The target is a DUF2726 domain-containing protein from Shewanella.

Target sequence: MVDATVSIKPHLLDKESMHFLKSLKSIASNRYDVLYGASLVNVVDIDDSIKNHEEVQDFMEHCHLDYVVVDNESSAVKLVVSDPDASSDEQMKFVEKCLDYIGVQFIKLDKDKHCDEALLRNALAA

Starting nanobody, numbered sequentially along its chain: QVQLQESGGGLVQPGGSLRLSCAASGTIDLRFLNGWYRQAPGKERELVASIFFTGSTNYAESVEGRFTISRDNVKNTLYLQMNSLKPEDTAMYYCRDAITNSWGQGTQVTVSS

Every structure here is a computed model, and every binding outcome is a prediction rather than a measurement.

## S50A and R96G

Is the S50A, R96G variant a poorer binder than the starting design? No, it is predicted to be about equivalent. In CDR2, alanine gives up serine's hydrogen bond to target N52. In CDR3, glycine removes an arginine that only grazes target I50. Neither contact appears essential, and the starting design stays.

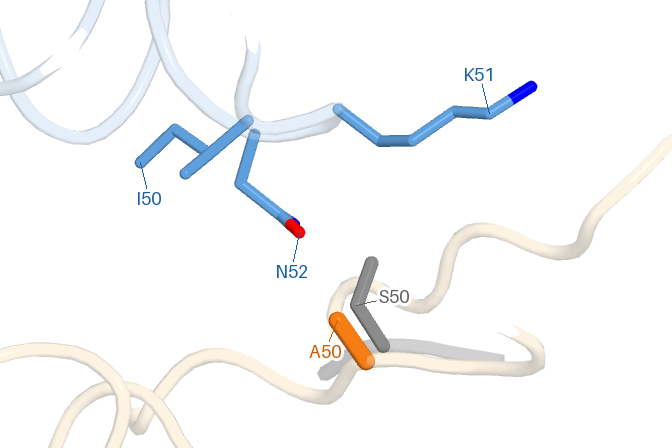
S50A beside target I50, K51 and N52, with the old side chain gray, the new one orange and the target's residues blue. Here and below, any dashes link polar atoms that lie close in one sampled model; the text counts only contacts that most of the models share.

## F53Y and N58R

Are F53Y and N58R deleterious to binding? Yes, severely so in the prediction. In CDR2, F53 rests against target F59 and E90, and N58 against target K51. The mutations add a hydroxyl and a long, positive side chain, but the variant cannot be placed reliably, so neither can be singled out.

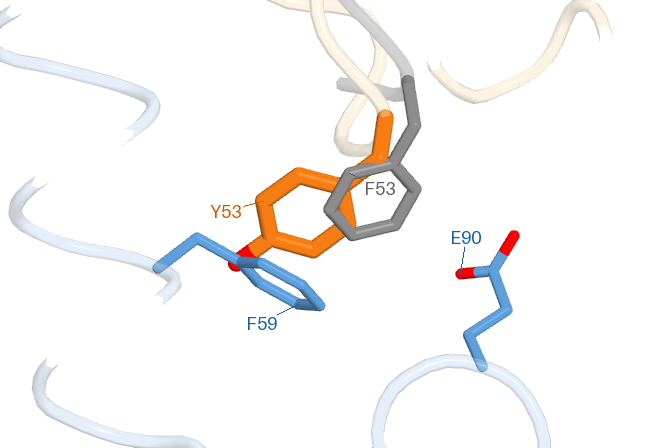
F53Y with target F59 and E90.

## F32W and F52G

Does the F32W, F52G variant gain or lose affinity? It loses much of its predicted affinity. F32 in CDR1 lies against target K93, F94 and K97, while F52 in CDR2 covers target E55, V56 and F59. Enlarging one ring and deleting the other plausibly spoils this hydrophobic fit, though no dependable complex emerges.

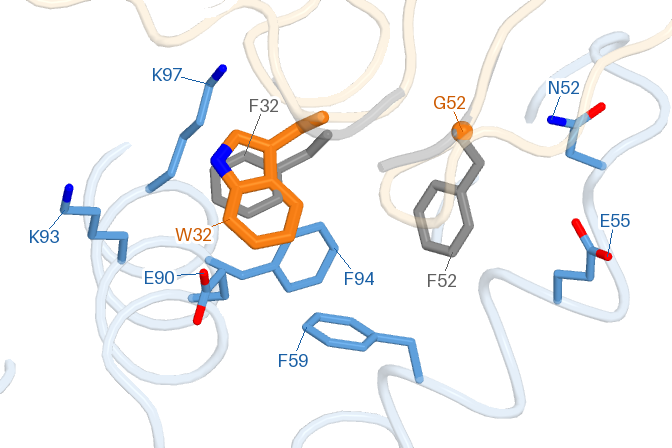
F32W and F52G laid onto the earlier pose, near target E55, F59, F94 and K97.

## T57Y and D97N

Are T57Y and D97N bad news for binding? Yes, the prediction is very bad news, with no clear binding arrangement. T57 in CDR2 has no stable contact, whereas D97 in CDR3 forms a salt bridge with target K97. Asparagine removes that charge, but the bulky new tyrosine could also be responsible.

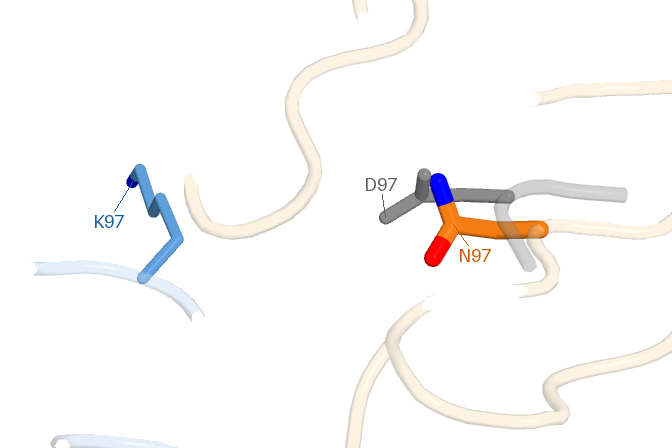
Binder mutation D97N with target K97.

## F52T and D97G

Is the F52T, D97G variant a poorer binder than the best design so far? Yes, it is predicted to be far poorer, and its placement is uncertain. Threonine probably cannot cover target E55, V56 and F59 as the CDR2 ring does, and glycine cannot make CDR3's salt bridge to target K97. Either loss could matter.

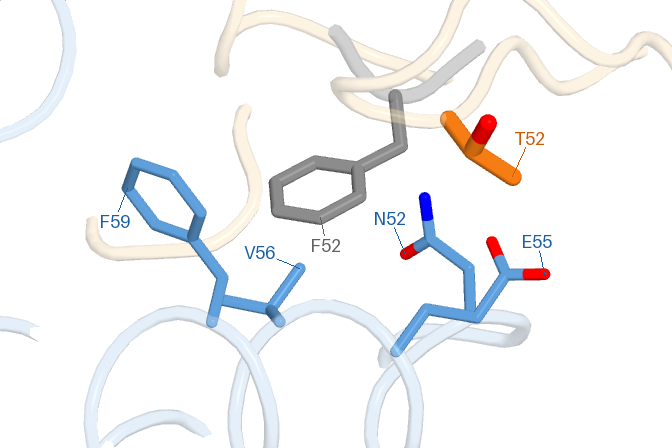
F52T with target N52, E55, V56 and F59.

## R31Y and F53L

Are R31Y and F53L deleterious to binding? No, they are predicted to be advantageous, and both are carried forward. In CDR1, Y31 brushes target E90, where arginine has no steady partner. In CDR2, L53 keeps phenylalanine's contacts with target F59 and E90 and also reaches target F94.

A flexible, hydrophobic leucine may settle well between those target rings, although the gain belongs to the pair. It comes despite the loss of binder D29's backbone hydrogen bond to target K97, and of packing by binder L47 and N58 against target I50 and K51.

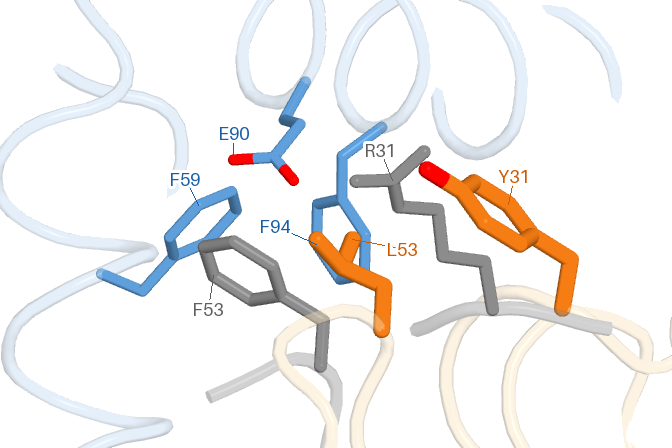
F53L and R31Y with target F59, E90 and F94.

## F32Y and S56D

Does the F32Y, S56D variant gain or lose affinity? Predicted affinity falls sharply, and no convincing pose remains. Tyrosine brings a hydroxyl to the ring that meets target K93, F94 and K97. In CDR2, S56 hydrogen-bonds to target E55, so aspartate may be repelled by that like charge.

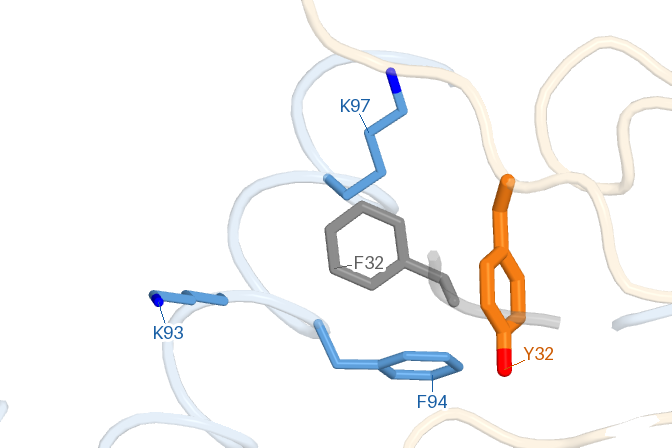
F32Y laid onto the earlier pose, with target K93, F94 and K97.

## Y31N and T54K

May I ask whether Y31N and T54K are bad news for binding? Yes, modelled binding is far worse. Binder Y31 only skims target E90, while T54 in CDR2 hydrogen-bonds to target E55. Lysine might seem to suit that acid, but may be too long for threonine's place. Without a reliable complex, the cause stays open.

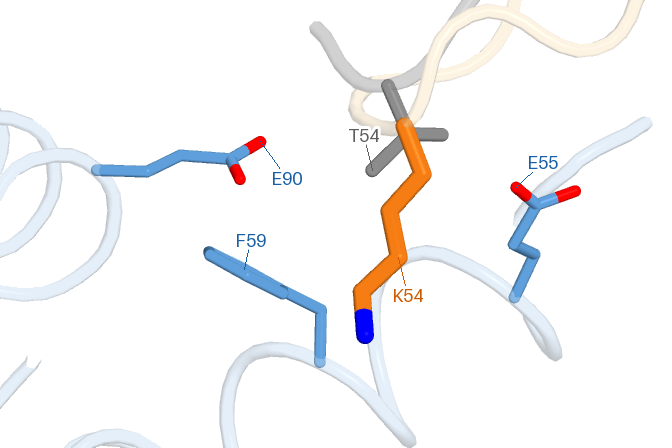
T54K with target E55, F59 and E90.

## S50R and S56R

Is the S50R, S56R variant a poorer binder than the best design so far? Yes, far poorer in the prediction, with no settled pose. Binder S50 has no steady contact at this stage, and S56 hydrogen-bonds to target E55. Two long arginines may crowd this face of CDR2, despite the acid nearby.

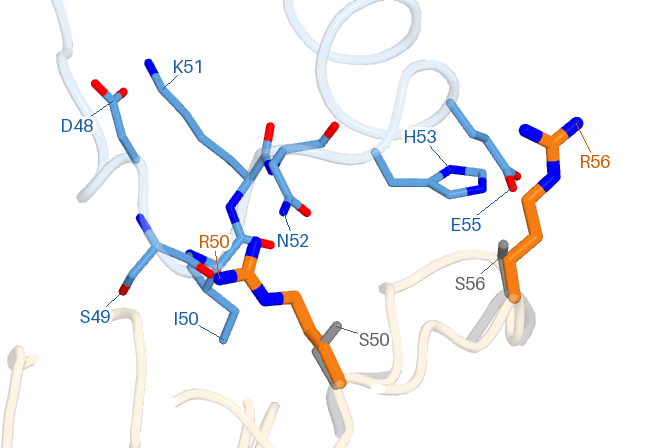
S50R and S56R laid onto the earlier pose, with target D48 through H53 and E55.

## S56K and R96Y

Are S56K and R96Y deleterious to binding? Yes, they are predicted to be strongly deleterious. Binder K56 replaces a hydrogen bond to target E55 with packing and a salt bridge. R96, by now salt-bridged to target D47, becomes a tyrosine that just grazes target I50.

The binder shifts: its Y31 and L33 gain contacts, but its Y37, F52 and I99 lose theirs with target S49, F94 and K97, respectively. A new salt bridge evidently does not guarantee a better overall fit.

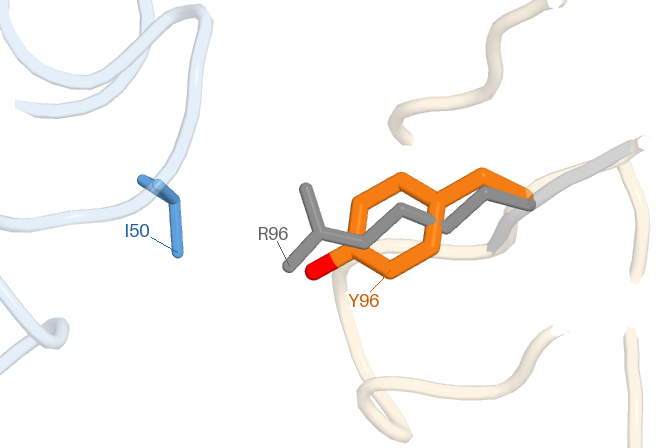
R96Y near target I50, with the old binder laid onto the new pose.

## F32S and F52L

Does the F32S, F52L variant gain or lose affinity? It is predicted to lose a great deal, and has no trustworthy pose. Serine removes the ring against target K93, F94 and K97. Leucine stays hydrophobic but offers less surface to target V56, F59 and F94. Together they probably leave this patch poorly covered.

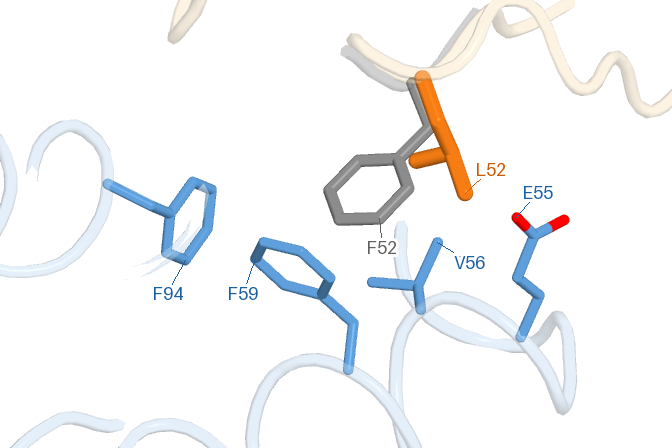
F52L laid onto the earlier pose, with target E55, V56, F59 and F94.

## S56N and I99Y

Are S56N and I99Y bad news for binding? Yes, predicted binding is much worse, with no clear docking position. I99 in CDR3 nestles against target F94, K97 and C98, where tyrosine may be too large. Asparagine can still form hydrogen bonds, but may not reproduce serine's bond to target E55.

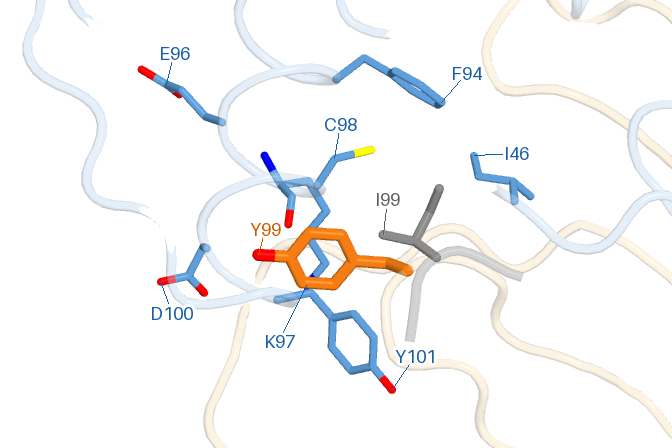
I99Y laid onto the earlier pose, near target F94, K97, C98 and Y101.

## Y31W and F52E

Is the Y31W, F52E variant a poorer binder than the best design so far? Yes, it is expected to be far poorer, and cannot be confidently positioned. Tryptophan enlarges a residue that hardly reaches target E90. Glutamate puts a charge where F52 meets hydrophobic target V56, F59 and F94, a plausible though unproven cause.

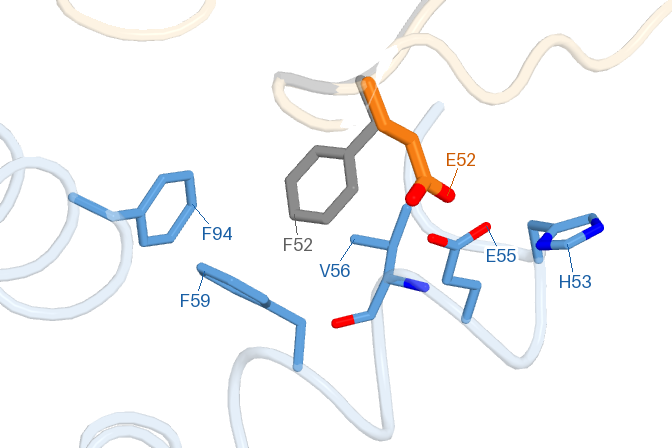
F52E laid onto the earlier pose, near target E55, V56, F59 and F94.

## L33I and N34Y

Are the CDR1 mutations L33I and N34Y deleterious to binding? Yes, they are predicted to be deleterious. I33 keeps leucine's contacts with target I50 and V56. Y34 hydrogen-bonds to target K97, where asparagine has no steady contact, and binder D97 regains its lapsed salt bridge to that lysine. Binder F52, however, loses contact with target F94. That may outweigh the polar gains, but the contacts do not settle it.

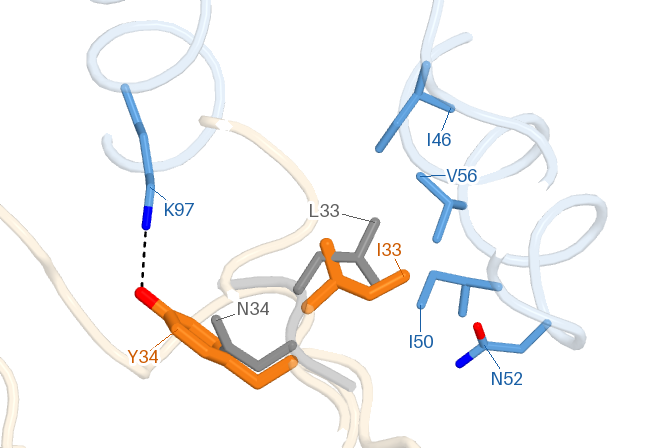
L33I and N34Y near target I50, V56 and K97.

## L53Y and D97E

Does the L53Y, D97E variant gain or lose affinity? It gains predicted affinity and becomes the best design so far. Binder E97 forms a salt bridge with target K97, which the shorter D97 no longer holds steadily, so the extra reach may help. Y53 lies against target F59 and E90 but gives up target F94.

Binder D29 recovers its backbone hydrogen bond to target K97, and framework Y37 and L47 settle against target S49, while binder F32 and F52 lose contact with target K97 and F94, respectively. Neither mutation is tested alone, but Y53 is acceptable here, unlike in its earlier pairing with N58R.

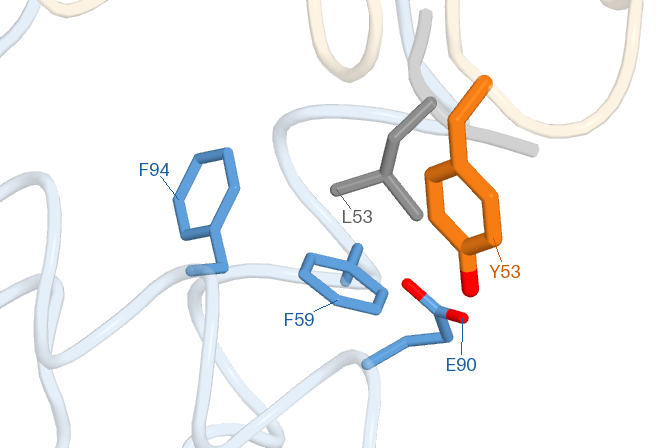
L53Y with target F59, E90 and F94.

## R96N and E97P

May I ask whether R96N and E97P are bad news for binding? Yes, modelled binding is worse. These CDR3 mutations remove the salt bridges to target D47 and K97, and neither new residue finds a steady partner. Binder D29 and Y37 also lose their hydrogen bonds. Proline may additionally distort the loop.

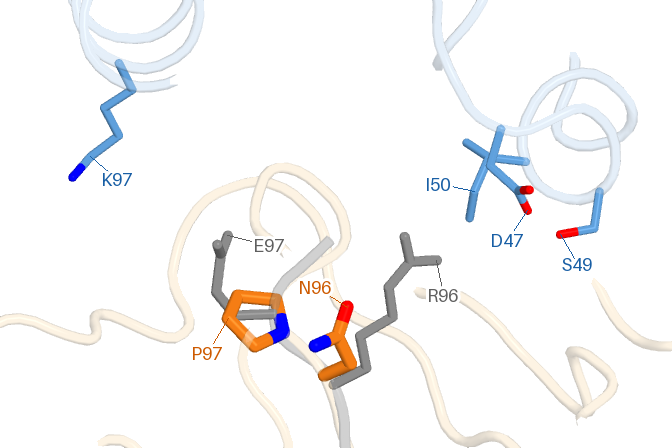
R96N and E97P with target D47, S49, I50 and K97.

## F32I and Y53D

Is the F32I, Y53D variant a poorer binder than the best design so far? Yes, it is predicted to be far poorer, with no reliable pose. Isoleucine replaces the flat ring against target E90, K93 and F94. Aspartate removes the ring against target F59 and may repel target E90.

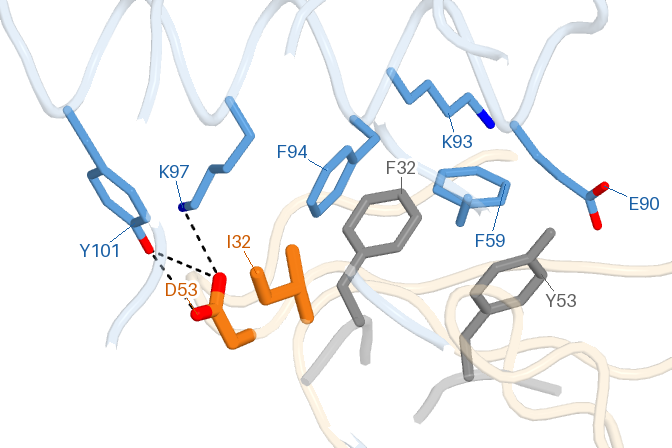
F32I and Y53D near target F59, E90, K93 and F94.

## S56T and R96S

Are S56T and R96S deleterious to binding? No, they are predicted to be roughly neutral, and are not kept. Threonine preserves the hydrogen bond to target E55 and trades the one to target H53 for packing. S96 loses the salt bridge to target D47, but binder Y37 gains a hydrogen bond to that acid, perhaps compensating. R96 again looks dispensable, which suggests that E97P matters more in the earlier R96N, E97P variant.

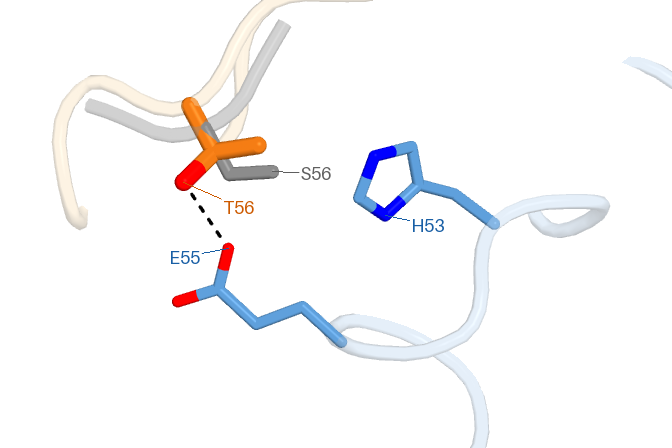
S56T with target H53 and E55.

## F32W and I51F

Does the F32W, I51F variant gain or lose affinity? It suffers a large predicted loss. Where F32 meets target E90, K93 and F94, tryptophan keeps only F94. In CDR2, F51 loses isoleucine's faint contact with target H53. The binder shifts, and its D29 and E97 both let go of target K97, suggesting that the added bulk fits poorly.

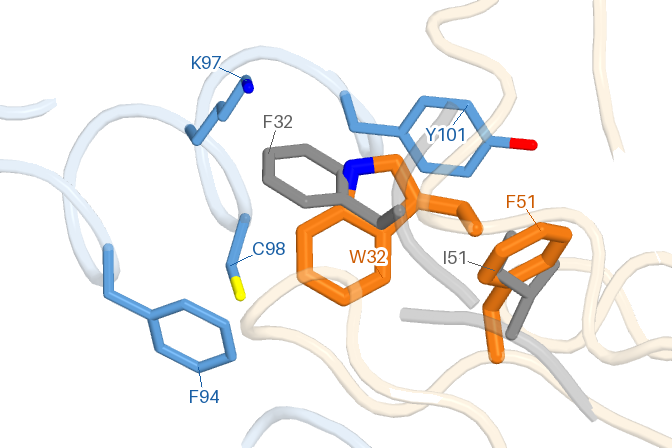
F32W and I51F with target F94, K97, C98 and Y101, the old binder laid onto the new pose.

## What the target wants

The best design overall carries R31Y, F53Y (by way of leucine) and D97E. It is predicted to bind far better than the start, with moderate confidence in its modelled interface.

Final sequence: QVQLQESGGGLVQPGGSLRLSCAASGTIDLYFLNGWYRQAPGKERELVASIFYTGSTNYAESVEGRFTISRDNVKNTLYLQMNSLKPEDTAMYYCREAITNSWGQGTQVTVSS

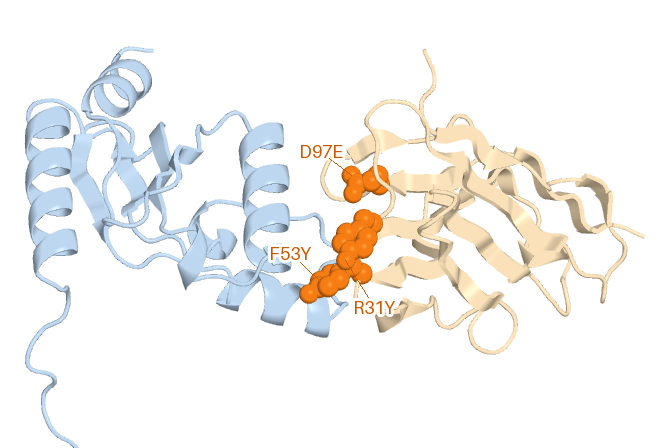
The whole final complex, with the target pale blue, the binder pale orange and side chains that differ from the start as orange spheres.

The predictions favor hydrophobic cover for the target's helical surface around V56, F59 and F94. On the binder, that means phenylalanine at 32 and 52, leucine at 33, isoleucine at 99, and tyrosine or leucine at 53.

Around this core, they favor small hydroxyl side chains at binder 54 and 56 for target E55, tyrosine at 31 for target E90, and glutamate at 97 for target K97. Binder R96 pairs with target D47 but appears replaceable by a small residue.

Every variant that changes binder F32 or F52 is predicted to bind far worse, as is every one with a charge at 53, 54 or 56, or with tyrosine at 99. These are the changes to avoid, bearing in mind that the mutations come in pairs, so each single-position preference is an inference.